Minibinder against a 4Fe-4S dicluster domain-containing protein: a walk through the interface mutants

The target is a 4Fe-4S dicluster domain-containing protein from Candidatus Bathyarchaeota archaeon, and the sequence below may be one domain of it. Proteins of this family typically hold two iron-sulfur clusters through conserved cysteines.

Target sequence: MLWLKARLELRYSPTHVNKPILSKAILESGVPINILNARLTATEGIMTVEVSADENVVSKIIGILRSNNVEVKEIPRYVEINRDKCIDCGACTAVCPTDALTLGLEKKLVLEEEKCILCGNCLKACPVRAVVLYK

The binder is an 87-residue helical minibinder.

Starting design: AIRTLLRRIPRSRNRYVLRRLVYRVIRFIRRRLTRIPNINIARLKRIIEELKEAVERSKIPEREKRRLRILLHNQKRVVNYIVRRRA

The predicted pose of the binder on its target:
Amino acid sequence: MLWLKARLELRYSPTHVNKPILSKAILESGVPINILNARLTATEGIMTVEVSADENVVSKIIGILRSNNVEVKEIPRYVEINRDKCIDCGACTAVCPTDALTLGLEKKLVLEEEKCILCGNCLKACPVRAVVLYK
Amino acid sequence: AIRTLLRRIPRSRNRYVLRRLVYRVIRFIRRRLTRIPNINIARLKRIIEELKEAVERSKIPEREKRRLRILLHNQKRVVNYIVRRRA
Repeated sequence: MLWLKARLELRYSPTHVNKPILSKAILESGVPINILNARLTATEGIMTVEVSADENVVSKIIGILRSNNVEVKEIPRYVEINRDKCIDCGACTAVCPTDALTLGLEKKLVLEEEKCILCGNCLKACPVRAVVLYK
Repeated sequence: AIRTLLRRIPRSRNRYVLRRLVYRVIRFIRRRLTRIPNINIARLKRIIEELKEAVERSKIPEREKRRLRILLHNQKRVVNYIVRRRA
């Protein structure tokens, strides 16, 4: 089973802000869509939503939204290390519960993003604030 | 409280618990470096050596000890880095 947490930025035009497009996407896809934040004005609606579903269902949701004239932008959820700031101190490896962060044979920090659960422990541990986290 | 952490490390059998104890000692050193202008640098480096010894006496696998050796070696460099940036 291939589950994704997809974050989408939805942009509604003024002619569509009063239409139940998100509700239609939920009903047609059969999965909940969590609203993380929303800003609605007389001239636009902007929402950030999150859906946990397989890739096919996420694509279907995007298709439904776009067919109803909603602009959809996928927002990546990830962790990265700013190599310009990192001093390879390794403190983050001591607090990483999944071993996504390790020190390699060259004593350099190695990140395996696929192991990361976005817990944020490494962000707190870094003495130079080299960790970038989008959760 | 630092002596309590150093005493718990040799008795640890769980690598994740031991990693957290090691991190707490490192954080202690780092906080004192940044908050106390006249801190005795040599004393902080001695705490790093005590931490290294405590890890070597611990009950964790040798592979994990090797990873922690690298981490702890780097901590003296981090101390020097922090000291230089305060100048």

All structures here are models, and every statement about binding is a computed prediction; nothing was measured in a lab.

The starting design laid two of its helices against the target. From helix 2, the binder's R19 packed on the target's A94 and formed a salt bridge with D99, Y23 sat against V95 and A125, and R30 rested on P127 while hydrogen-bonding to the backbone of A125. Helix 4 supplied the rest. I70 covered L103 and K107, L71 met G90, and V78 lay on I87 and C89. N74, Q75 and R77 hydrogen-bonded to the backbone of the target's loop at I87 to C89, with N74 also touching C89, and Y81 reached I87 and V128. The target's surface is therefore mixed: small nonpolar residues, exposed loop backbone, an acidic spot at D99 and a basic one at K107.

Each mutant below was compared with the parent sequence, meaning the best design up to that point.

1. The first mutant was Y23R, in the middle of binder helix 2. In the parent sequence, Y23 placed its aromatic ring against the target's V95 and A125, both nonpolar. The mutation was computed to be unfavorable, and the parent sequence stayed as it was. The model no longer settled on a reliable placement for R23, so no new contacts can be read. A likely reason is that a charged side chain suits this nonpolar patch less well than an aromatic ring.

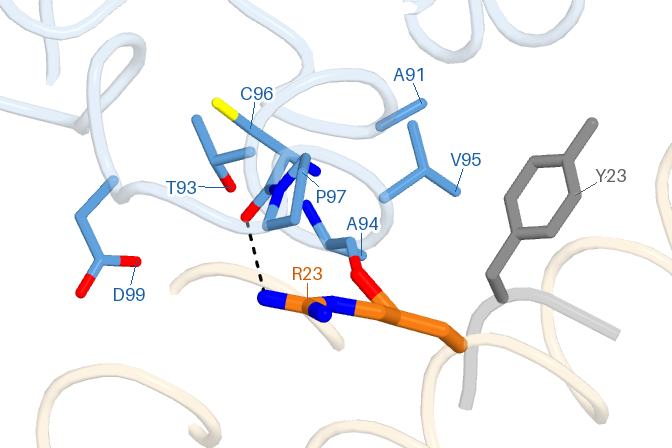
Close-up of Y23R, with the old side chain in gray, the new one in orange and target residues in blue, including A91, A94, V95 and D99. Throughout, dashed lines are the polar contacts of just the one model drawn; the text counts only contacts that most of the models share.

2. Next came L71I, on binder helix 4, where L71 packed against the target's G90. Leucine and isoleucine are equally large and equally greasy, differing only in where they branch. Predicted affinity was lower for the mutant, and L71 was kept. The modelled position of I71 was too uncertain to interpret. Since size and polarity were unchanged, the difference in side-chain shape is the probable cause, though the contacts don't prove it.

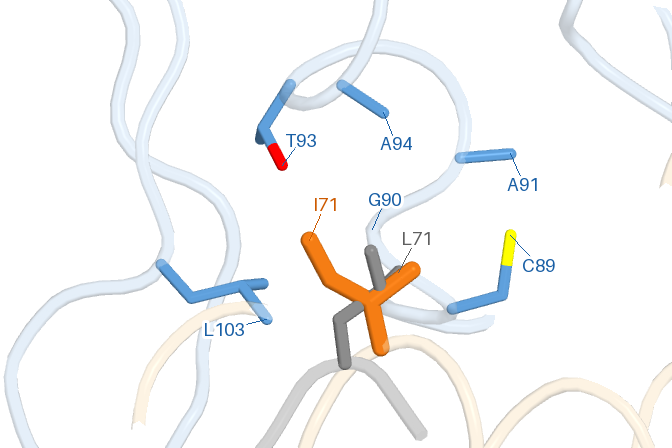
Close-up of L71I, showing target residues C89, G90, A91, T93, A94 and L103.

3. R30F changed the far end of the helix 2 contact. R30 hydrogen-bonded to the backbone of the target's A125 and packed on P127. Phenylalanine could still offer a surface to the proline but has no polar group for the backbone. Predicted affinity fell, and R30 remained. F30 had no dependable placement in the model. Loss of the hydrogen bond may be part of the explanation.

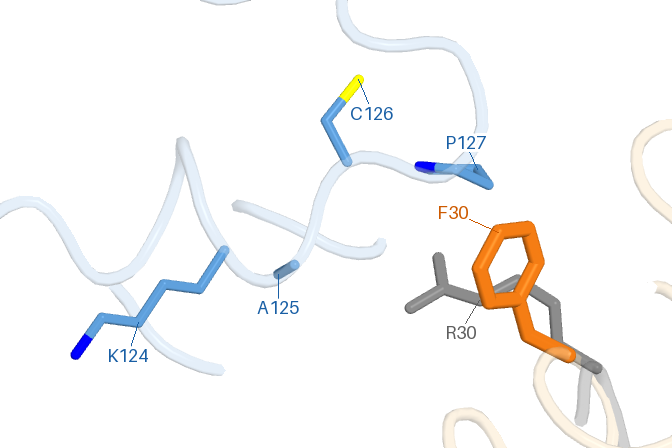
Close-up of R30F, showing target residues K124, A125, C126 and P127.

4. R30K tested the same binder position with the positive charge retained. The old contacts were again the backbone of the target's A125 and the side of P127. This mutation, too, was computed to be unfavorable, so the parent sequence did not change. K30 could not be placed with confidence either. Charge alone evidently did not stand in for arginine here; lysine's different shape may matter, but no contacts are available to show how.

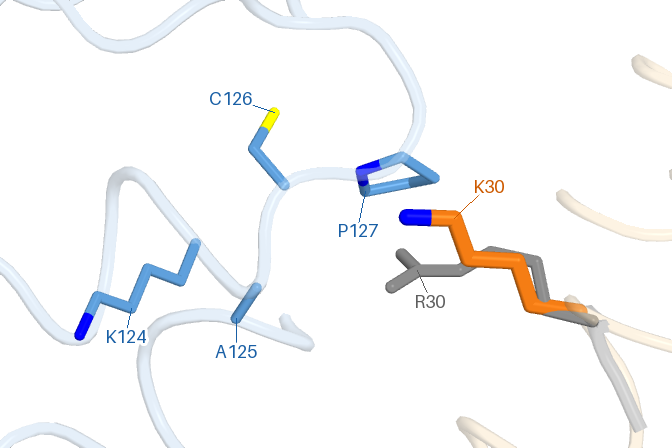
Close-up of R30K, showing target residues K124, A125, C126 and P127.

5. I70E put an acid on binder helix 4, where I70 had packed on the target's L103 and K107. Glutamate might pair with the lysine, but it would also bring charge up to the leucine. The predicted affinity of the mutant was lower, and I70 stayed. The model gave no trustworthy position for E70. It seems likely that the cost of placing a charge beside L103 outweighed any attraction to K107.

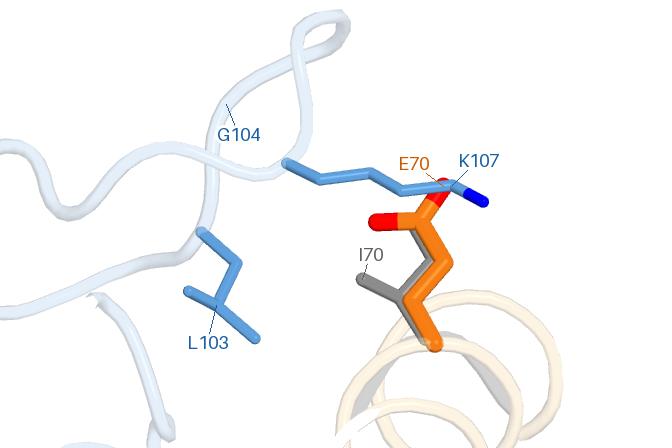
Close-up of I70E, laid onto the parent's pose, showing target residues L103, G104 and K107.

6. V78A trimmed a side chain on binder helix 4. V78 had packed on the target's I87 and C89, and alanine keeps the nonpolar character with less bulk. Predicted affinity rose by a large margin, and V78A was carried into the parent sequence. A78 still packed on C89 but lost its contact with I87. Elsewhere, the binder's L71 now also packed on L103, and N74 gained a hydrogen bond to the backbone of K107. The smaller residue may have let the neighboring side chains fit better against the target.

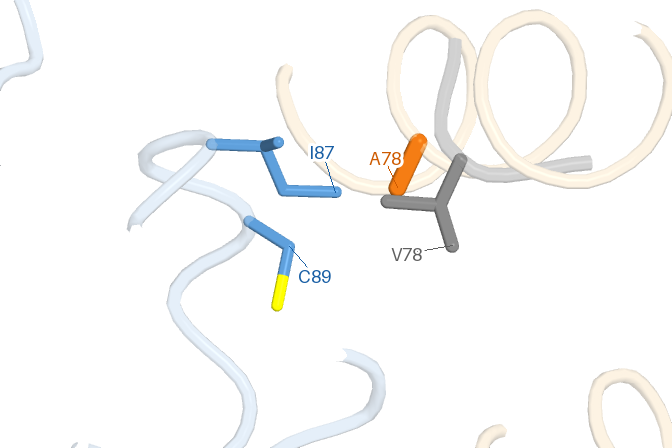
Close-up of V78A, showing target residues I87 and C89.

7. R67P was made in this new parent sequence, near the start of the helix 4 contact. There, R67 hydrogen-bonded to the backbone of the target's T93 and formed a salt bridge with D99. Predicted affinity was far lower for the mutant, and R67 was retained. P67 had no reliable modelled placement. Proline both removes the positive charge and tends to disrupt helices, so either effect, or both, could be responsible.

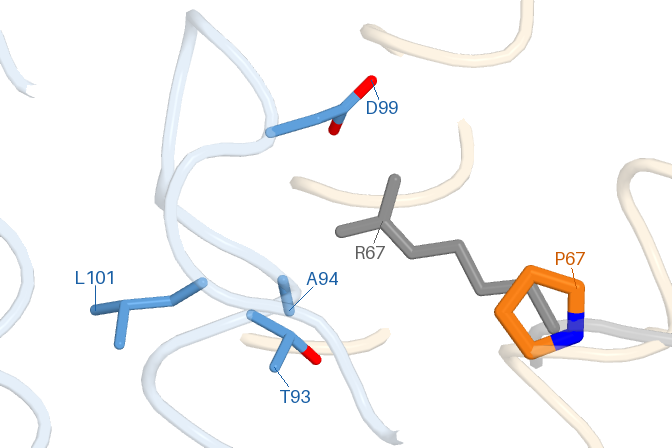
Close-up of R67P, showing target residues T93, A94, D99 and L101.

8. I60V shortened a side chain in a binder loop. I60 had no lasting contact with the target in the parent sequence. The mutation was computed to be about neutral, and I60 was left in place. V60 made no steady contact either. That fits a small, conservative change away from the interface.

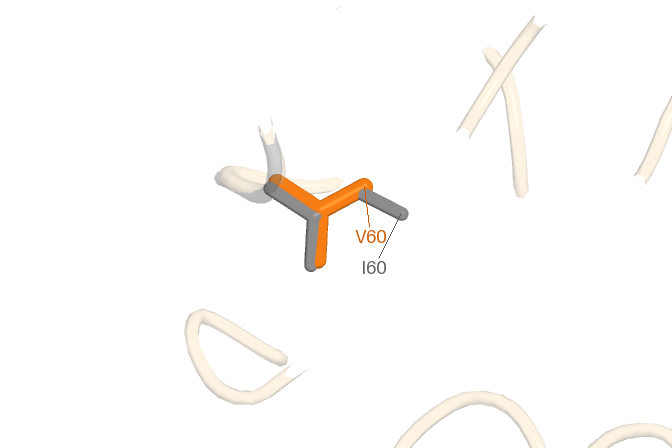
Close-up of I60V, with no target residue near enough to be drawn.

9. I70L returned to the spot over the target's L103 and K107, this time with a nonpolar residue of the same size. Predicted affinity fell steeply, and I70 stayed. Yet L70 still packed on both L103 and K107, and the binder's H73 even gained a hydrogen bond to K107. What disappeared was the contact between the binder's L71 and L103. That loss may have contributed, but the contacts do not fully account for so large a drop.

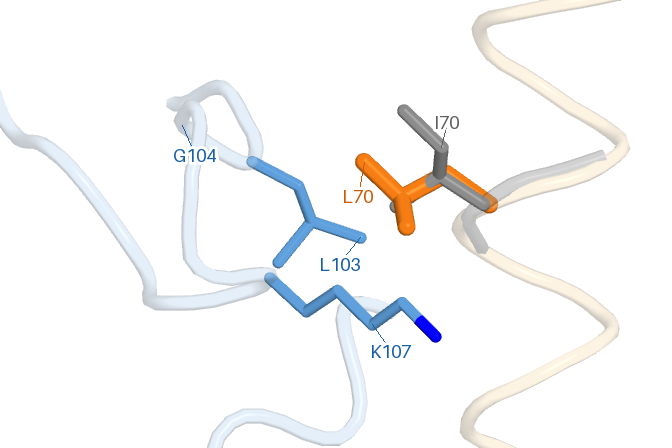
Close-up of I70L, showing target residues L103, G104 and K107.

10. N74R replaced a small polar residue on binder helix 4 with a long, charged one. N74 hydrogen-bonded to the backbone of the target's D88 and K107 and packed on C89. The mutation was computed to be strongly unfavorable, so asparagine was kept. R74 could not be positioned reliably. Arginine is much bulkier, and its positive charge would sit near the positive K107, which probably made it a poor replacement.

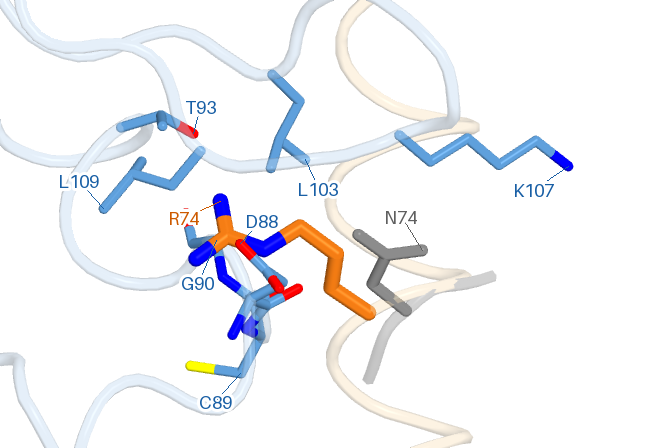
Close-up of N74R, laid onto the parent's pose, showing target residues including D88, C89, L103 and K107.

11. R67K kept the positive charge at a position where R67 hydrogen-bonded to the backbone of the target's T93 and bridged to D99. Predicted affinity barely moved, and the parent sequence kept its arginine. K67, however, showed no steady contact with the target at all. The likeliest reading is that a positive charge in the vicinity of D99 was enough, though the missing contacts leave that open.

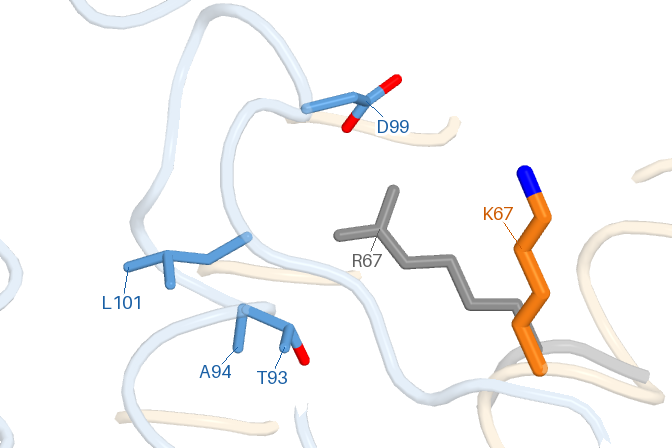
Close-up of R67K, showing target residues T93, A94, D99 and L101.

12. R19E reversed a charge on binder helix 2. R19 packed on the target's A94 and formed a salt bridge with D99. The mutant's predicted affinity was much lower, and R19 was kept. E19 had no dependable placement. Glutamate facing the acidic D99 should repel rather than attract, which is a simple explanation for the result.

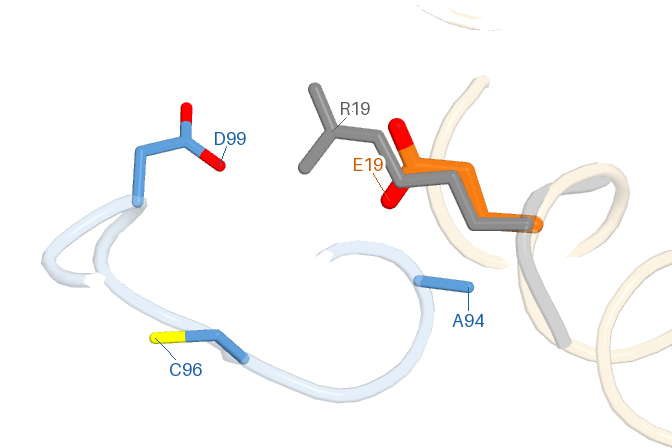
Close-up of R19E, laid onto the parent's pose, showing target residues A94, C96 and D99.

13. Y23R was tried again, now in the parent sequence carrying V78A. The tyrosine's contacts were the same as before, with the target's V95 and A125. Predicted affinity dropped sharply this time, a larger loss than in the original background, and Y23 stayed. Once more, R23 could not be placed with confidence. The earlier inference still fits: this nonpolar patch appears to suit an aromatic ring better than a charged chain.

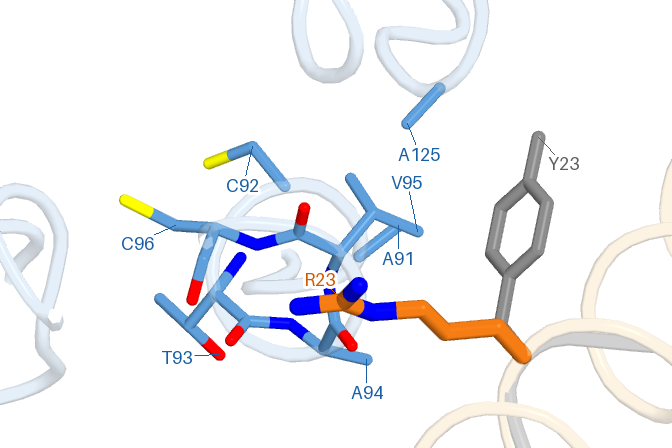
Close-up of Y23R in the later parent sequence, laid onto the parent's pose, showing target residues including A91, A94, V95 and A125.

14. Q75D altered another polar contact on binder helix 4. Q75 hydrogen-bonded to the backbone of the target's C89. Aspartate is shorter and negatively charged. The change was computed to be highly unfavorable, leaving glutamine in the parent sequence. D75 was not modelled in any reliable position. The shorter reach and the added negative charge, close to the target's D88, are both plausible causes.

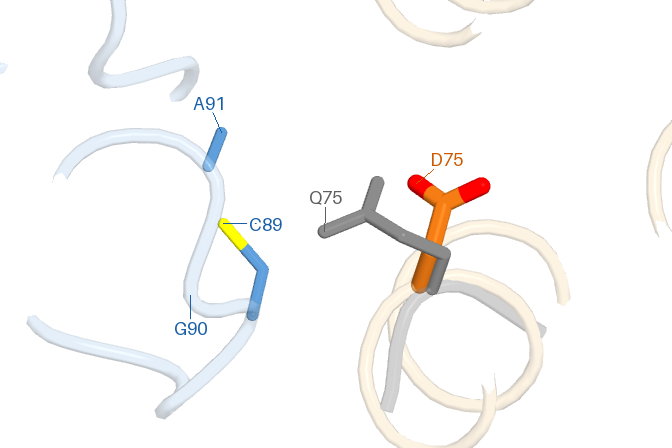
Close-up of Q75D, laid onto the parent's pose, showing target residues C89, G90 and A91.

15. R67E reversed the charge at the position already tested with proline and lysine. R67 still held the backbone of the target's T93 and the side chain of D99. Predicted affinity was far below that of the parent sequence, and arginine remained. E67 had no trustworthy placement. Set beside the near-neutral lysine mutant, this points to charge: a negative group near D99 is likely repelled.

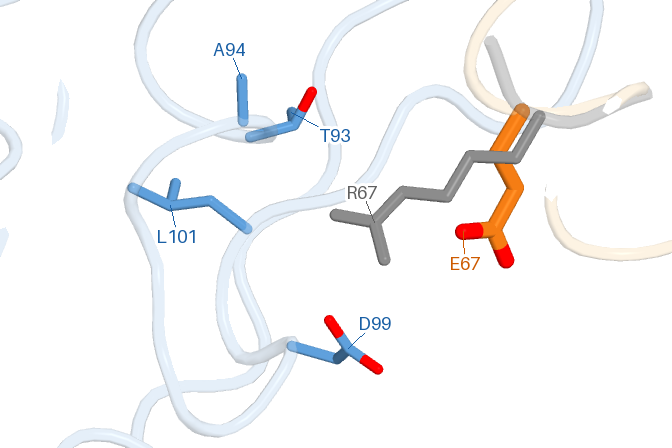
Close-up of R67E, laid onto the parent's pose, showing target residues T93, A94, D99 and L101.

16. R30H revisited the end of binder helix 2, where R30 hydrogen-bonded to the backbone of the target's A125 and packed on P127. Histidine is smaller than arginine, has an aromatic ring and is often uncharged. Predicted affinity climbed by a large margin, and R30H joined V78A in the parent sequence. H30 kept P127 but gave up the A125 hydrogen bond. Elsewhere, the binder's Q75 now packed on C89, I82 on I87 and R85 on V128, while R19 lost its packing on A94. The compact ring may suit P127, but an aromatic ring alone is not a sufficient explanation, since R30F had failed to help in the earlier background.

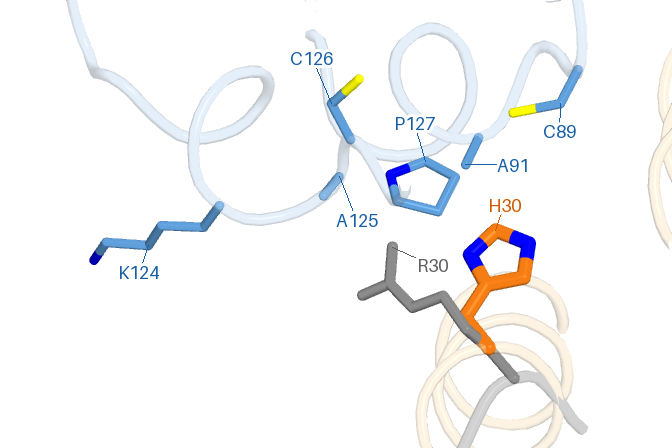
Close-up of R30H, showing target residues C89, A91, K124, A125, C126 and P127.

17. H73F swapped one aromatic ring for another on binder helix 4. H73 packed on the target's K107. The mutant came out level with the parent sequence in predicted affinity, and histidine was kept. F73 packed on K107 just as H73 had. A flat ring against the lysine is probably what matters most here, rather than the polar character of histidine.

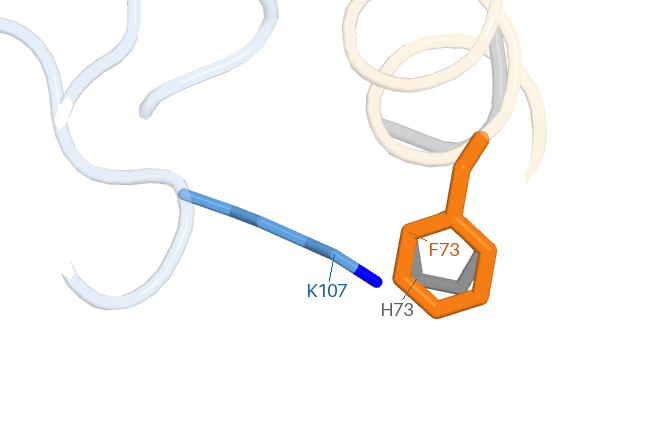
Close-up of H73F, showing target residue K107.

18. T34Q lengthened a polar side chain on binder helix 2. T34 had no lasting contact with the target. Predicted affinity was essentially unchanged, so T34 stayed. Q34 did pick up a hydrogen bond to the backbone of the target's P127. One more contact brought no visible gain, perhaps because a flexible polar chain pays a price for being held in place.

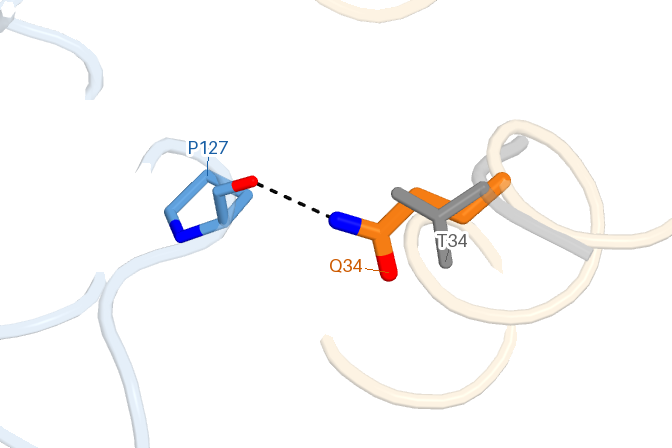
Close-up of T34Q, showing target residue P127.

The best design overall was the starting sequence with V78A/R30H, and its predicted affinity was far higher than that of the start.

Final design: AIRTLLRRIPRSRNRYVLRRLVYRVIRFIHRRLTRIPNINIARLKRIIEELKEAVERSKIPEREKRRLRILLHNQKRAVNYIVRRRA

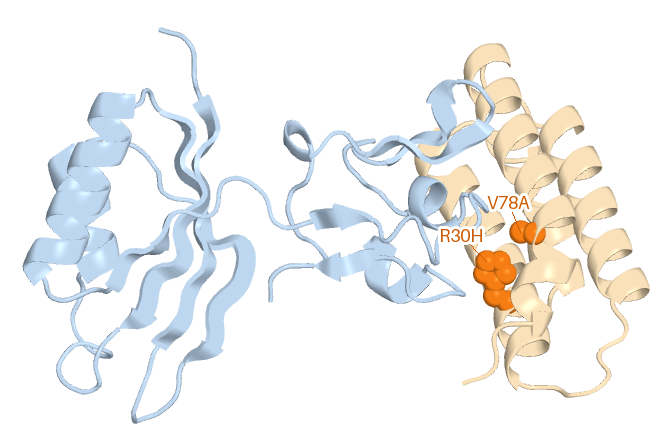
The whole final complex, with the target in pale blue, the binder in pale orange and the side chains that differ from the start as orange spheres.

What does this target want from a binder? The predictions favor a two-helix grip. On helix 2, position 23 should present an aromatic ring to the target's V95 and A125; arginine there was unfavorable in both backgrounds. Positions 19 and 67 face the acidic D99 and call for positive charge. Glutamate was strongly unfavorable at each, while lysine did as well as arginine at 67. Proline at 67 is best avoided.

On helix 4, position 70 favors isoleucine over L103 and K107. Neither an acid nor even leucine replaced it, so shape seems to count as well as greasiness. Leucine was preferred over isoleucine at 71. Positions 74 and 75 favor the uncharged amides N and Q, which reach the loop backbone around D88 and C89; the charged replacements tried there were much worse. Position 73 accepted either histidine or phenylalanine against K107.

Small size paid off at position 78, where alanine beat valine beside I87 and C89. At position 30, histidine against P127 was favored, with a caution: phenylalanine and lysine were tested before V78A was present, so the three were never compared in the same background. Positions 34 and 60 offered little to gain from the changes tried.

The broader lesson is that contact lists are only a partial guide. Leucine at 70 kept its contacts and lost much predicted affinity, lysine at 67 lost its contacts and held level, and histidine at 30 gave up a hydrogen bond yet came out well ahead. For this target, the predictions favor matching charge near D99, keeping charge away from the nonpolar patches, and fitting the side chains closely along helix 4.